# Side-chain edits in a minibinder against a DUF4258 domain-containing protein

The target is a DUF4258 domain-containing protein, or one domain of it, from a Candidatus Melainabacteria bacterium. The site comprises a strand surface flanked by loops and a helix.

Target sequence: MDFSSIDFRLHAVQRMYERGITTVDVKEVMKNGKIIEQYLDDKPFPSYLISGFINEKSLHIVVAIDNKTKKAIIITVYEPDPKLWQAGFEKRR

Starting binder, 88 residues: NEEEKEEIKKLALEEAKKMAREDLKVARKIASSKEELKKLAEVIIWFAKLELKFASKYPIDEEIFEEVFKKVKEFIKEEAKKLIEEMQ

The target's strands present Y39, S47, L49, V62, A64, I75, T76 and Y78. Beside them lie its D42–F45 loop and a stretch containing R9, L10, H11 and R15. The binder engages mainly through helix 2, with further contacts from helix 1 and a loop.

All structures and binding effects here are computed, and none is measured. Each trial modifies the current lead, initially the starting binder, and is compared with it.

## Trial 1: L50V/F54Y

L50V/F54Y is predicted to be strongly deleterious. In the current lead, binder L50 rests against target I75, while binder F54 contacts target Y39, L49, V62 and their neighbours. The variant has no reliable docked model. Shortening one side chain and adding a hydroxyl to the other may both disturb this largely nonpolar packing.

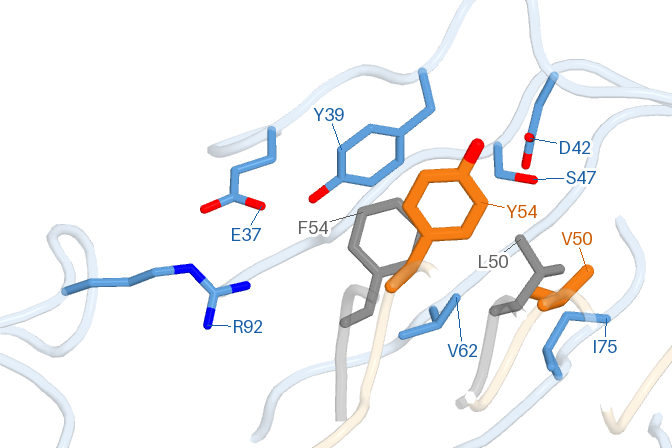
L50V/F54Y near target Y39, V62 and I75, with old side chains gray, new ones orange and target residues blue. Dashes in these pictures mark polar contacts in a single prediction; only those that persist from model to model count as bonds in the text.

## Trial 2: F47K/K53L

The predicted effect of F47K/K53L is deleterious. Binder F47 lies against target R9 and I75; lysine keeps the I75 contact and reaches L10, but brings positive charge close to target R15. Binder L53 still meets target Y39 but loses the salt bridge to D42. These electrostatic costs may outweigh new bridges from binder E22 and D23 to target R15.

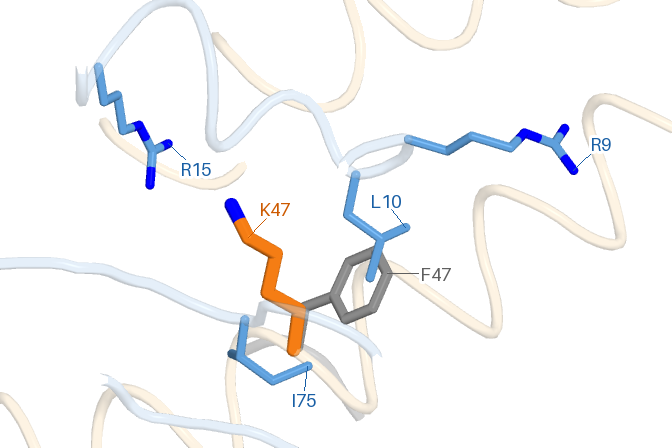
F47K with target R9, L10, R15 and I75.

## Trial 3: E51L

E51L is predicted to be beneficial and becomes the current lead. This helix 2 position gives up a salt bridge to target R9, keeps its contact with T76 and adds I75. Because the edit is made alone, it suggests that nonpolar packing here is worth more than the ion pair.

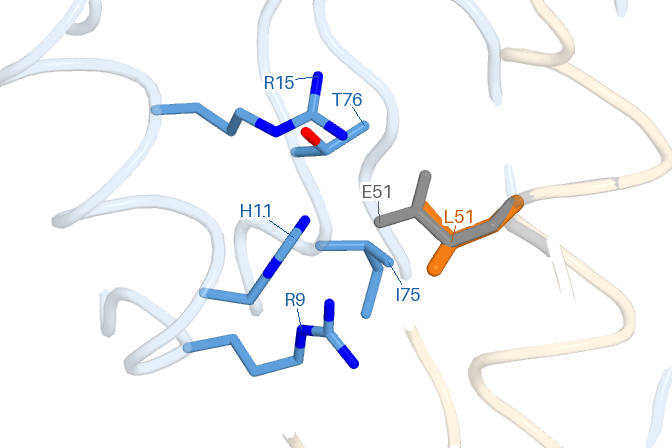
E51L with target R9, I75 and T76.

## Trial 4: K49D/P59Y

For K49D/P59Y, the prediction is strongly deleterious. Binder K49 touches target Y39 and pairs with D42, and the binder's loop residue P59 sits against target L84. The variant cannot be placed with confidence. Aspartate would plausibly repel target D42, although removing proline could also reshape the loop.

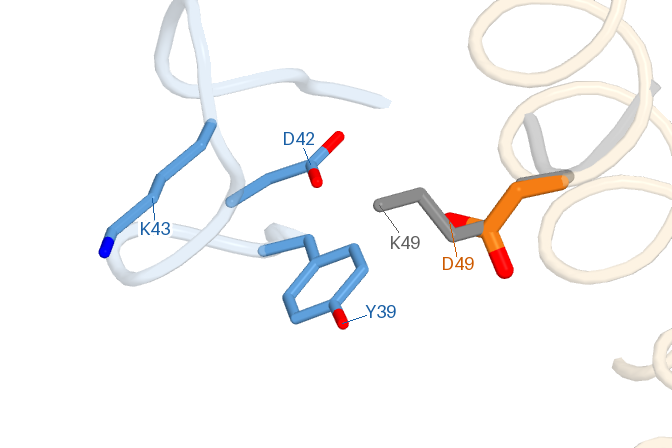
K49D, laid onto the earlier design's pose, with target Y39, D42 and K43.

## Trial 5: F54M

F54M is predicted to be beneficial and is carried forward. Methionine retains contact with target Y39, L49 and V62 and the backbone hydrogen bond to Y78, while dropping contacts that include E37 and S47. Nearby, binder K53 gains a salt bridge to target D42. A flexible nonpolar chain may fit this patch more comfortably than a rigid ring.

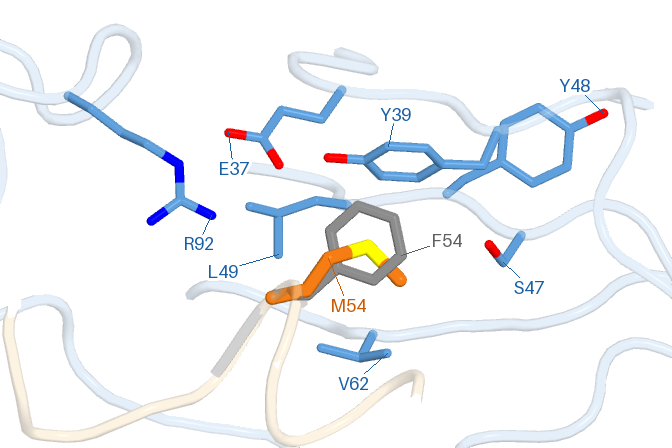
F54M with target E37, Y39, S47, L49 and V62.

## Trial 6: W46V/L51N

A strongly deleterious effect is predicted for W46V/L51N. Binder W46 covers target P44, F45 and A64, and binder L51 covers target I75 and T76. The variant's docking is uncertain. Valine is much smaller than tryptophan and asparagine is polar, so both patches probably lose hydrophobic cover.

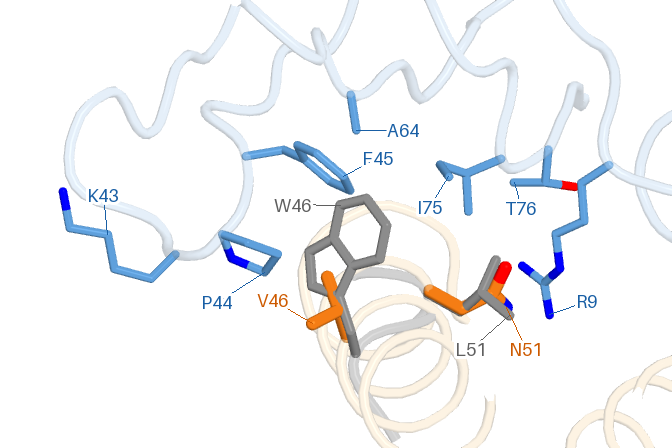
W46V/L51N with target P44, F45, A64, I75 and T76.

## Trial 7: I30Q/K53R

I30Q/K53R is predicted to be beneficial, and both edits enter the current lead. Binder position 30, in helix 1, has no persistent target contact before or after. Binder R53 keeps lysine's contact with target Y39 and the backbone hydrogen bond to R92, but lacks its salt bridge to D42. The contacts do not explain the gain.

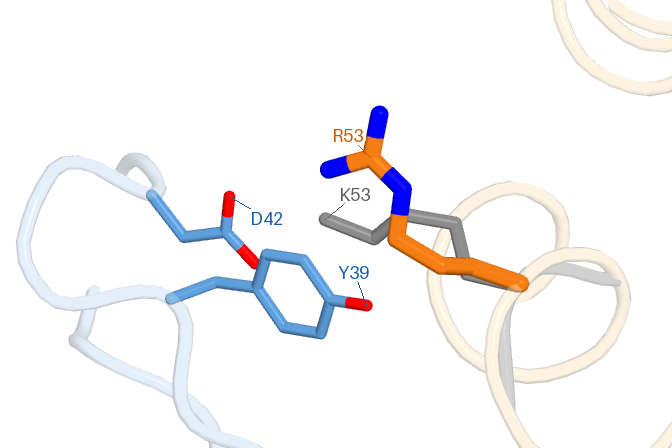
K53R with target Y39 and D42.

## Trial 8: F47I/R53E

The pair F47I/R53E is predicted to be strongly deleterious. It removes the binder ring lying against target R9 and I75 and reverses the charge beside target Y39. No dependable complex emerges. Poorer packing and repulsion from nearby target D42 are both plausible causes.

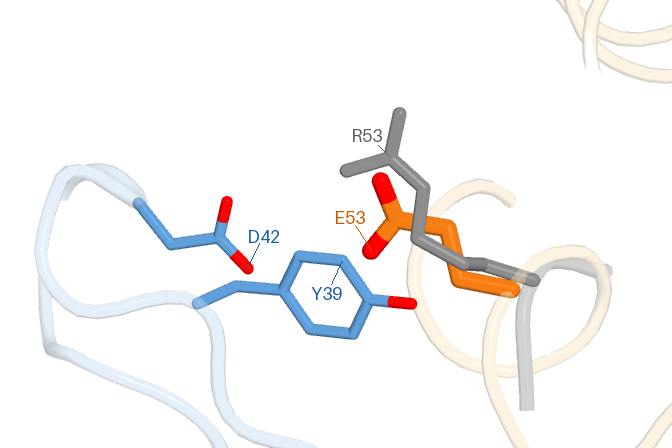
R53E, laid onto the earlier design's pose, with target Y39 and D42.

## Trial 9: L50I/M54K

L50I/M54K has a strongly deleterious predicted effect. Binder L50 contacts target S47 and I75, and binder M54 contacts target Y39, Y48, L49 and V62. The variant's position on the target is unresolved. Lysine would put a charge on a hydrophobic patch, while isoleucine's branching near the backbone may fit less well than leucine's shape.

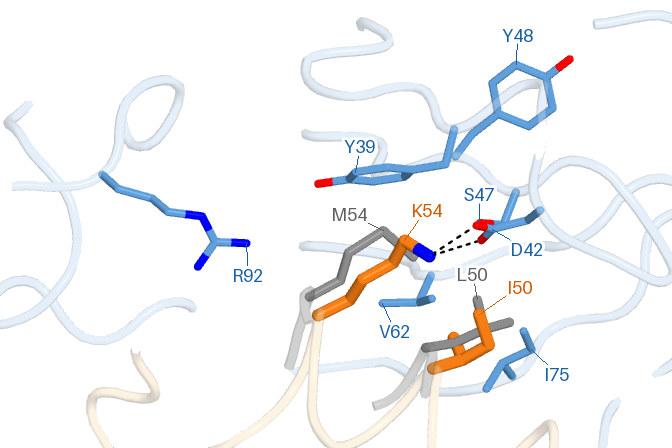
L50I/M54K with target Y39, S47, Y48, V62 and I75.

## Trial 10: W46L/R53Y

W46L/R53Y is also predicted to be strongly deleterious, with no trustworthy binding arrangement. Leucine offers less surface than tryptophan to target P44, F45 and A64, and tyrosine removes the positive charge beside target Y39. Either change could be responsible.

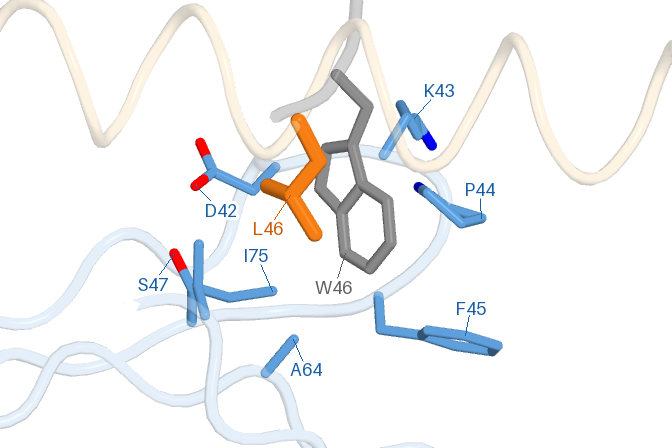
W46L with target P44, F45 and A64.

## Trial 11: F47V/R53F

The prediction for F47V/R53F is deleterious. Binder V47 keeps target I75 but loses R9, and the salt bridge between binder D23 and target R9 also disappears. Binder F53 preserves arginine's contacts with target Y39 and R92. The losses around target R9 may therefore matter most, although neither edit is isolated.

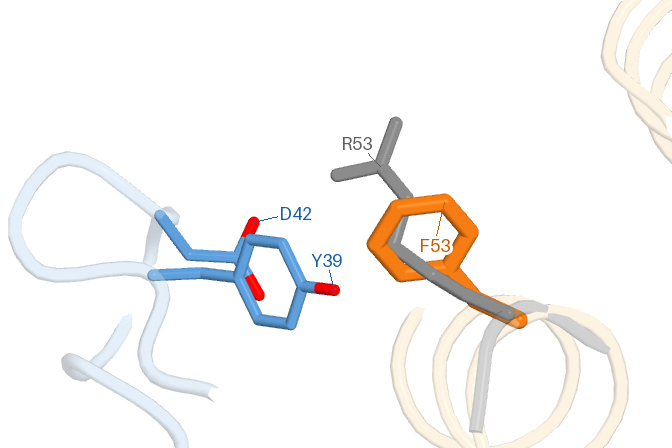
R53F with target Y39 and D42.

## Trial 12: M19D/V26L/R53Y/M54E

Together, M19D/V26L/R53Y/M54E are predicted to be strongly deleterious. In the current lead, binder M19 grazes target H11, binder V26 meets target L10, and binder R53 and M54 flank target Y39. The variant does not dock convincingly. Placing glutamate against target L49 and V62 is one likely cost among the four changes.

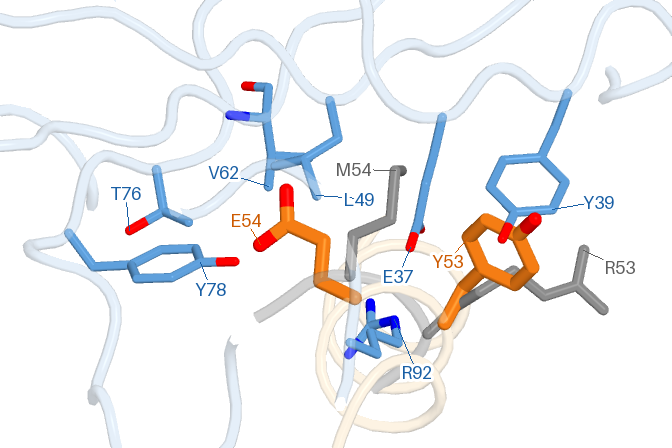
R53Y/M54E, laid onto the earlier design's pose, with target Y39, L49 and V62.

## Trial 13: L50K/L51E/R53K/M54K

L50K/L51E/R53K/M54K is predicted to be strongly deleterious and yields no credible complex. Charges replace the nonpolar binder side chains that cover target L49, V62, I75 and T76. Burying them would require shedding water, probably a greater cost than the conservative return to lysine at binder position 53.

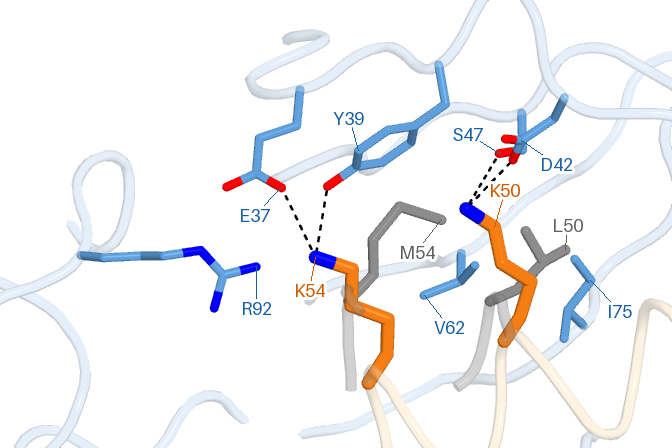
L50K/M54K with target Y39, S47, V62 and I75.

## Trial 14: S56D

On its own, S56D is predicted to be strongly deleterious. The binder's loop serine only brushes target L84, whereas aspartate contacts Y78, L84 and W85 and hydrogen bonds to the backbone of D81. Binder A55 loses its contact with target Y78. The added contacts do not explain the decline, but a carboxylate may be poorly suited to these hydrophobic and acidic neighbours.

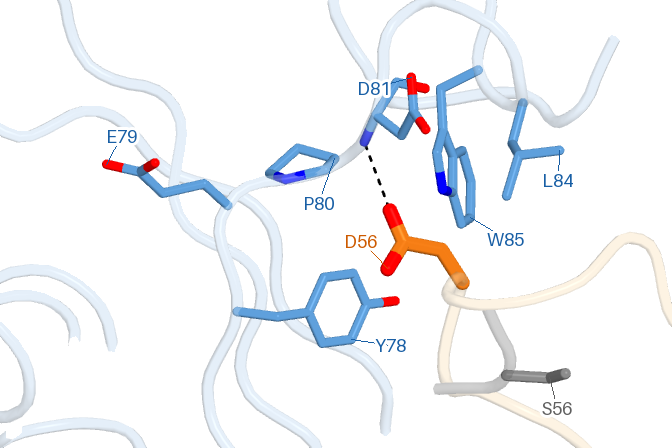
S56D with target Y78, D81, L84 and W85.

## Trial 15: V43L/W46F

A beneficial effect is predicted for V43L/W46F, which becomes the current lead. Binder F46 keeps tryptophan's contacts with target P44, F45 and A64 and adds K43. Binder L43 lightly touches target P44 and F45, where valine has no steady contact. The smaller ring and longer neighbour may jointly fit this loop better.

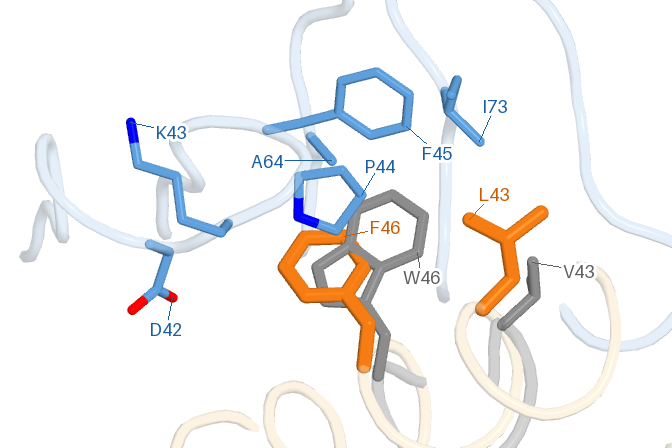
V43L/W46F with target K43, P44, F45 and A64.

## Trial 16: D23F/L50F

D23F/L50F is predicted to be strongly deleterious. Binder D23 forms a salt bridge to target R9, which phenylalanine cannot make, and a ring at binder position 50 may crowd target S47 and I75. Without a reliable model of the complex, both explanations remain tentative.

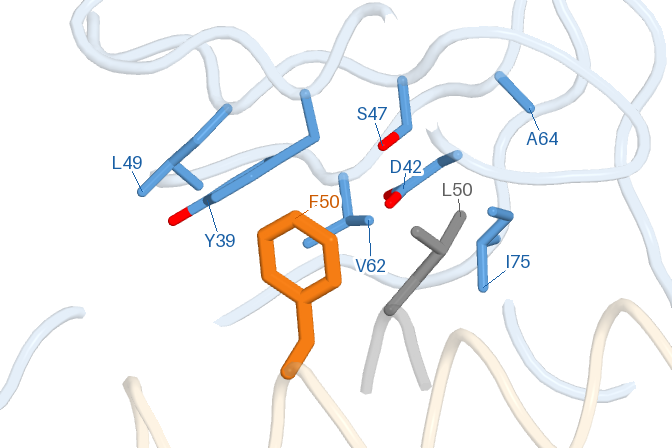
L50F with target S47, V62, A64 and I75.

## Trial 17: M19Q/L50A/A55L/K57I

The predicted outcome of M19Q/L50A/A55L/K57I is strongly deleterious. Binder Q19 gains a hydrogen bond to target H11, binder L55 keeps alanine's contact with target Y78, and binder I57 remains marginal. Binder A50, however, only skims target S47, V62 and I75. Losing leucine's packing is a plausible cause, though crowding at binder position 55 is not excluded.

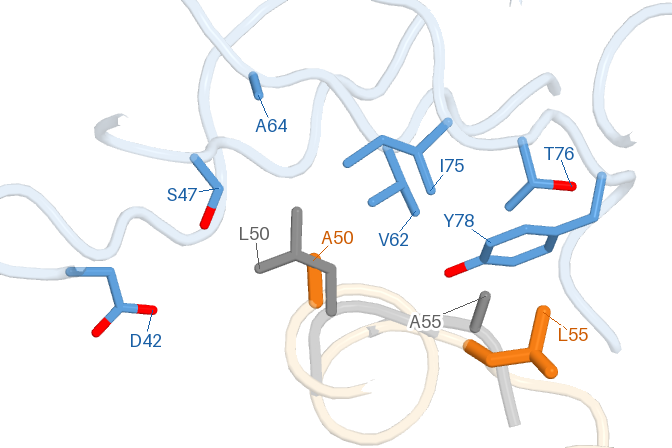
L50A/A55L with target S47, V62, I75 and Y78.

## Trial 18: F46Q/Y58F

F46Q/Y58F is predicted to be strongly deleterious. Binder Q46 still touches target P44 and hydrogen bonds to the backbone of F45, but loses the ring's packing against K43, F45 and A64. Binder position 58 loses a faint contact with target L84. The new hydrogen bond appears to be a poor substitute for aromatic cover.

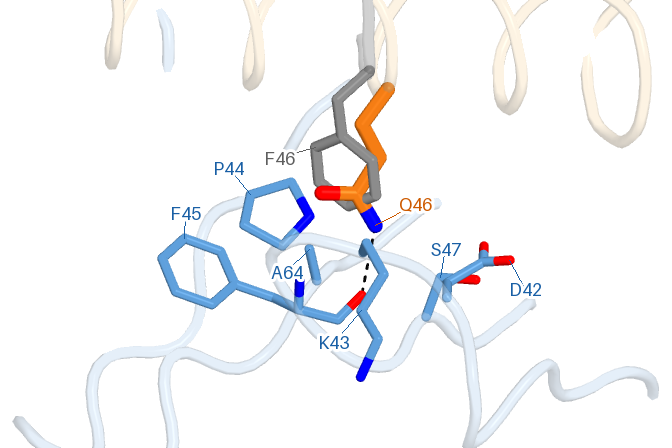
F46Q with target K43, P44, F45 and A64.

## Trial 19: K10R/L51Y/A55G/E67D

K10R/L51Y/A55G/E67D is predicted to be beneficial, and all four edits are kept. Binder Y51 retains target T76, exchanges I75 for H11 and hydrogen bonds to R15. Binder G55 trades alanine's packing against target Y78 for light contact with V62, T76 and Y78. Binder positions 10 and 67 make no lasting target contact. Elsewhere, binder E15 pairs with target R15, binder F47 reaches target I73, and binder R53 hydrogen bonds to target S47. Tyrosine's combination of packing and polar reach may contribute, but its effect is not isolated.

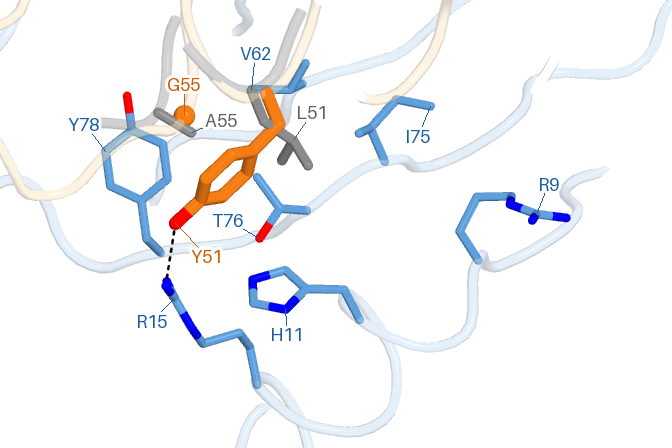
L51Y/A55G with target H11, R15, I75, T76 and Y78.

## Best design

The trial 19 design is the best overall, with a confidently modelled interface and a large predicted improvement over the start. It carries K10R/I30Q/V43L/W46F/E51Y/K53R/F54M/A55G/E67D.

Final sequence: NEEEKEEIKRLALEEAKKMAREDLKVARKQASSKEELKKLAELIIFFAKLYLRMGSKYPIDEEIFEDVFKKVKEFIKEEAKKLIEEMQ

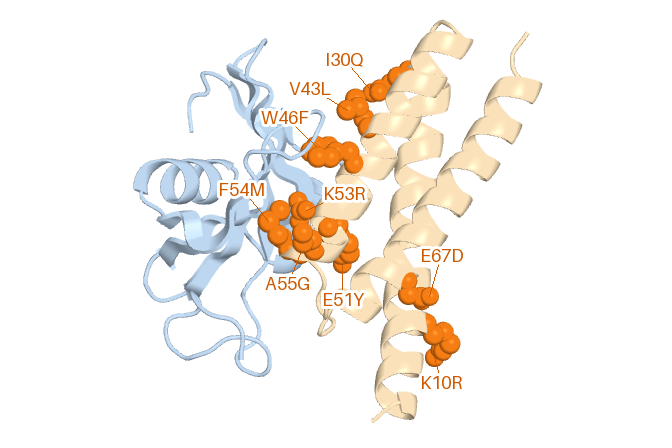
The final complex, with the target pale blue, the binder pale orange and side chains that differ from the start as orange spheres.

## What the target wants from a binder

The predictions favor a largely nonpolar helix 2 face. Binder position 46 suits an aromatic ring against target P44, F45 and A64, with phenylalanine and a neighbouring L43 the preferred pairing. Binder F47 covers target R9, I73 and I75, and binder L50 fits against target S47 and I75. Binder position 54 prefers methionine to phenylalanine over target Y39, L49 and V62. At binder position 51, leucine improves on glutamate, and the best design uses tyrosine to reach target H11 and R15.

Complementary charges surround this face in the final model: binder K49 and R53 pair with target D42, while binder D23 and E15 pair with target R9 and R15, respectively.

The predictions disfavor aspartate at binder position 56. Designs also fare worse when they introduce charges at binder positions 47, 50 or 54, place acids at 49 or 53, lose the ring at 46 or 47, or replace L50, although this evidence comes from combined edits. Overall, the predictions favor side chains matched in shape and polarity to their surroundings over those that simply add contacts.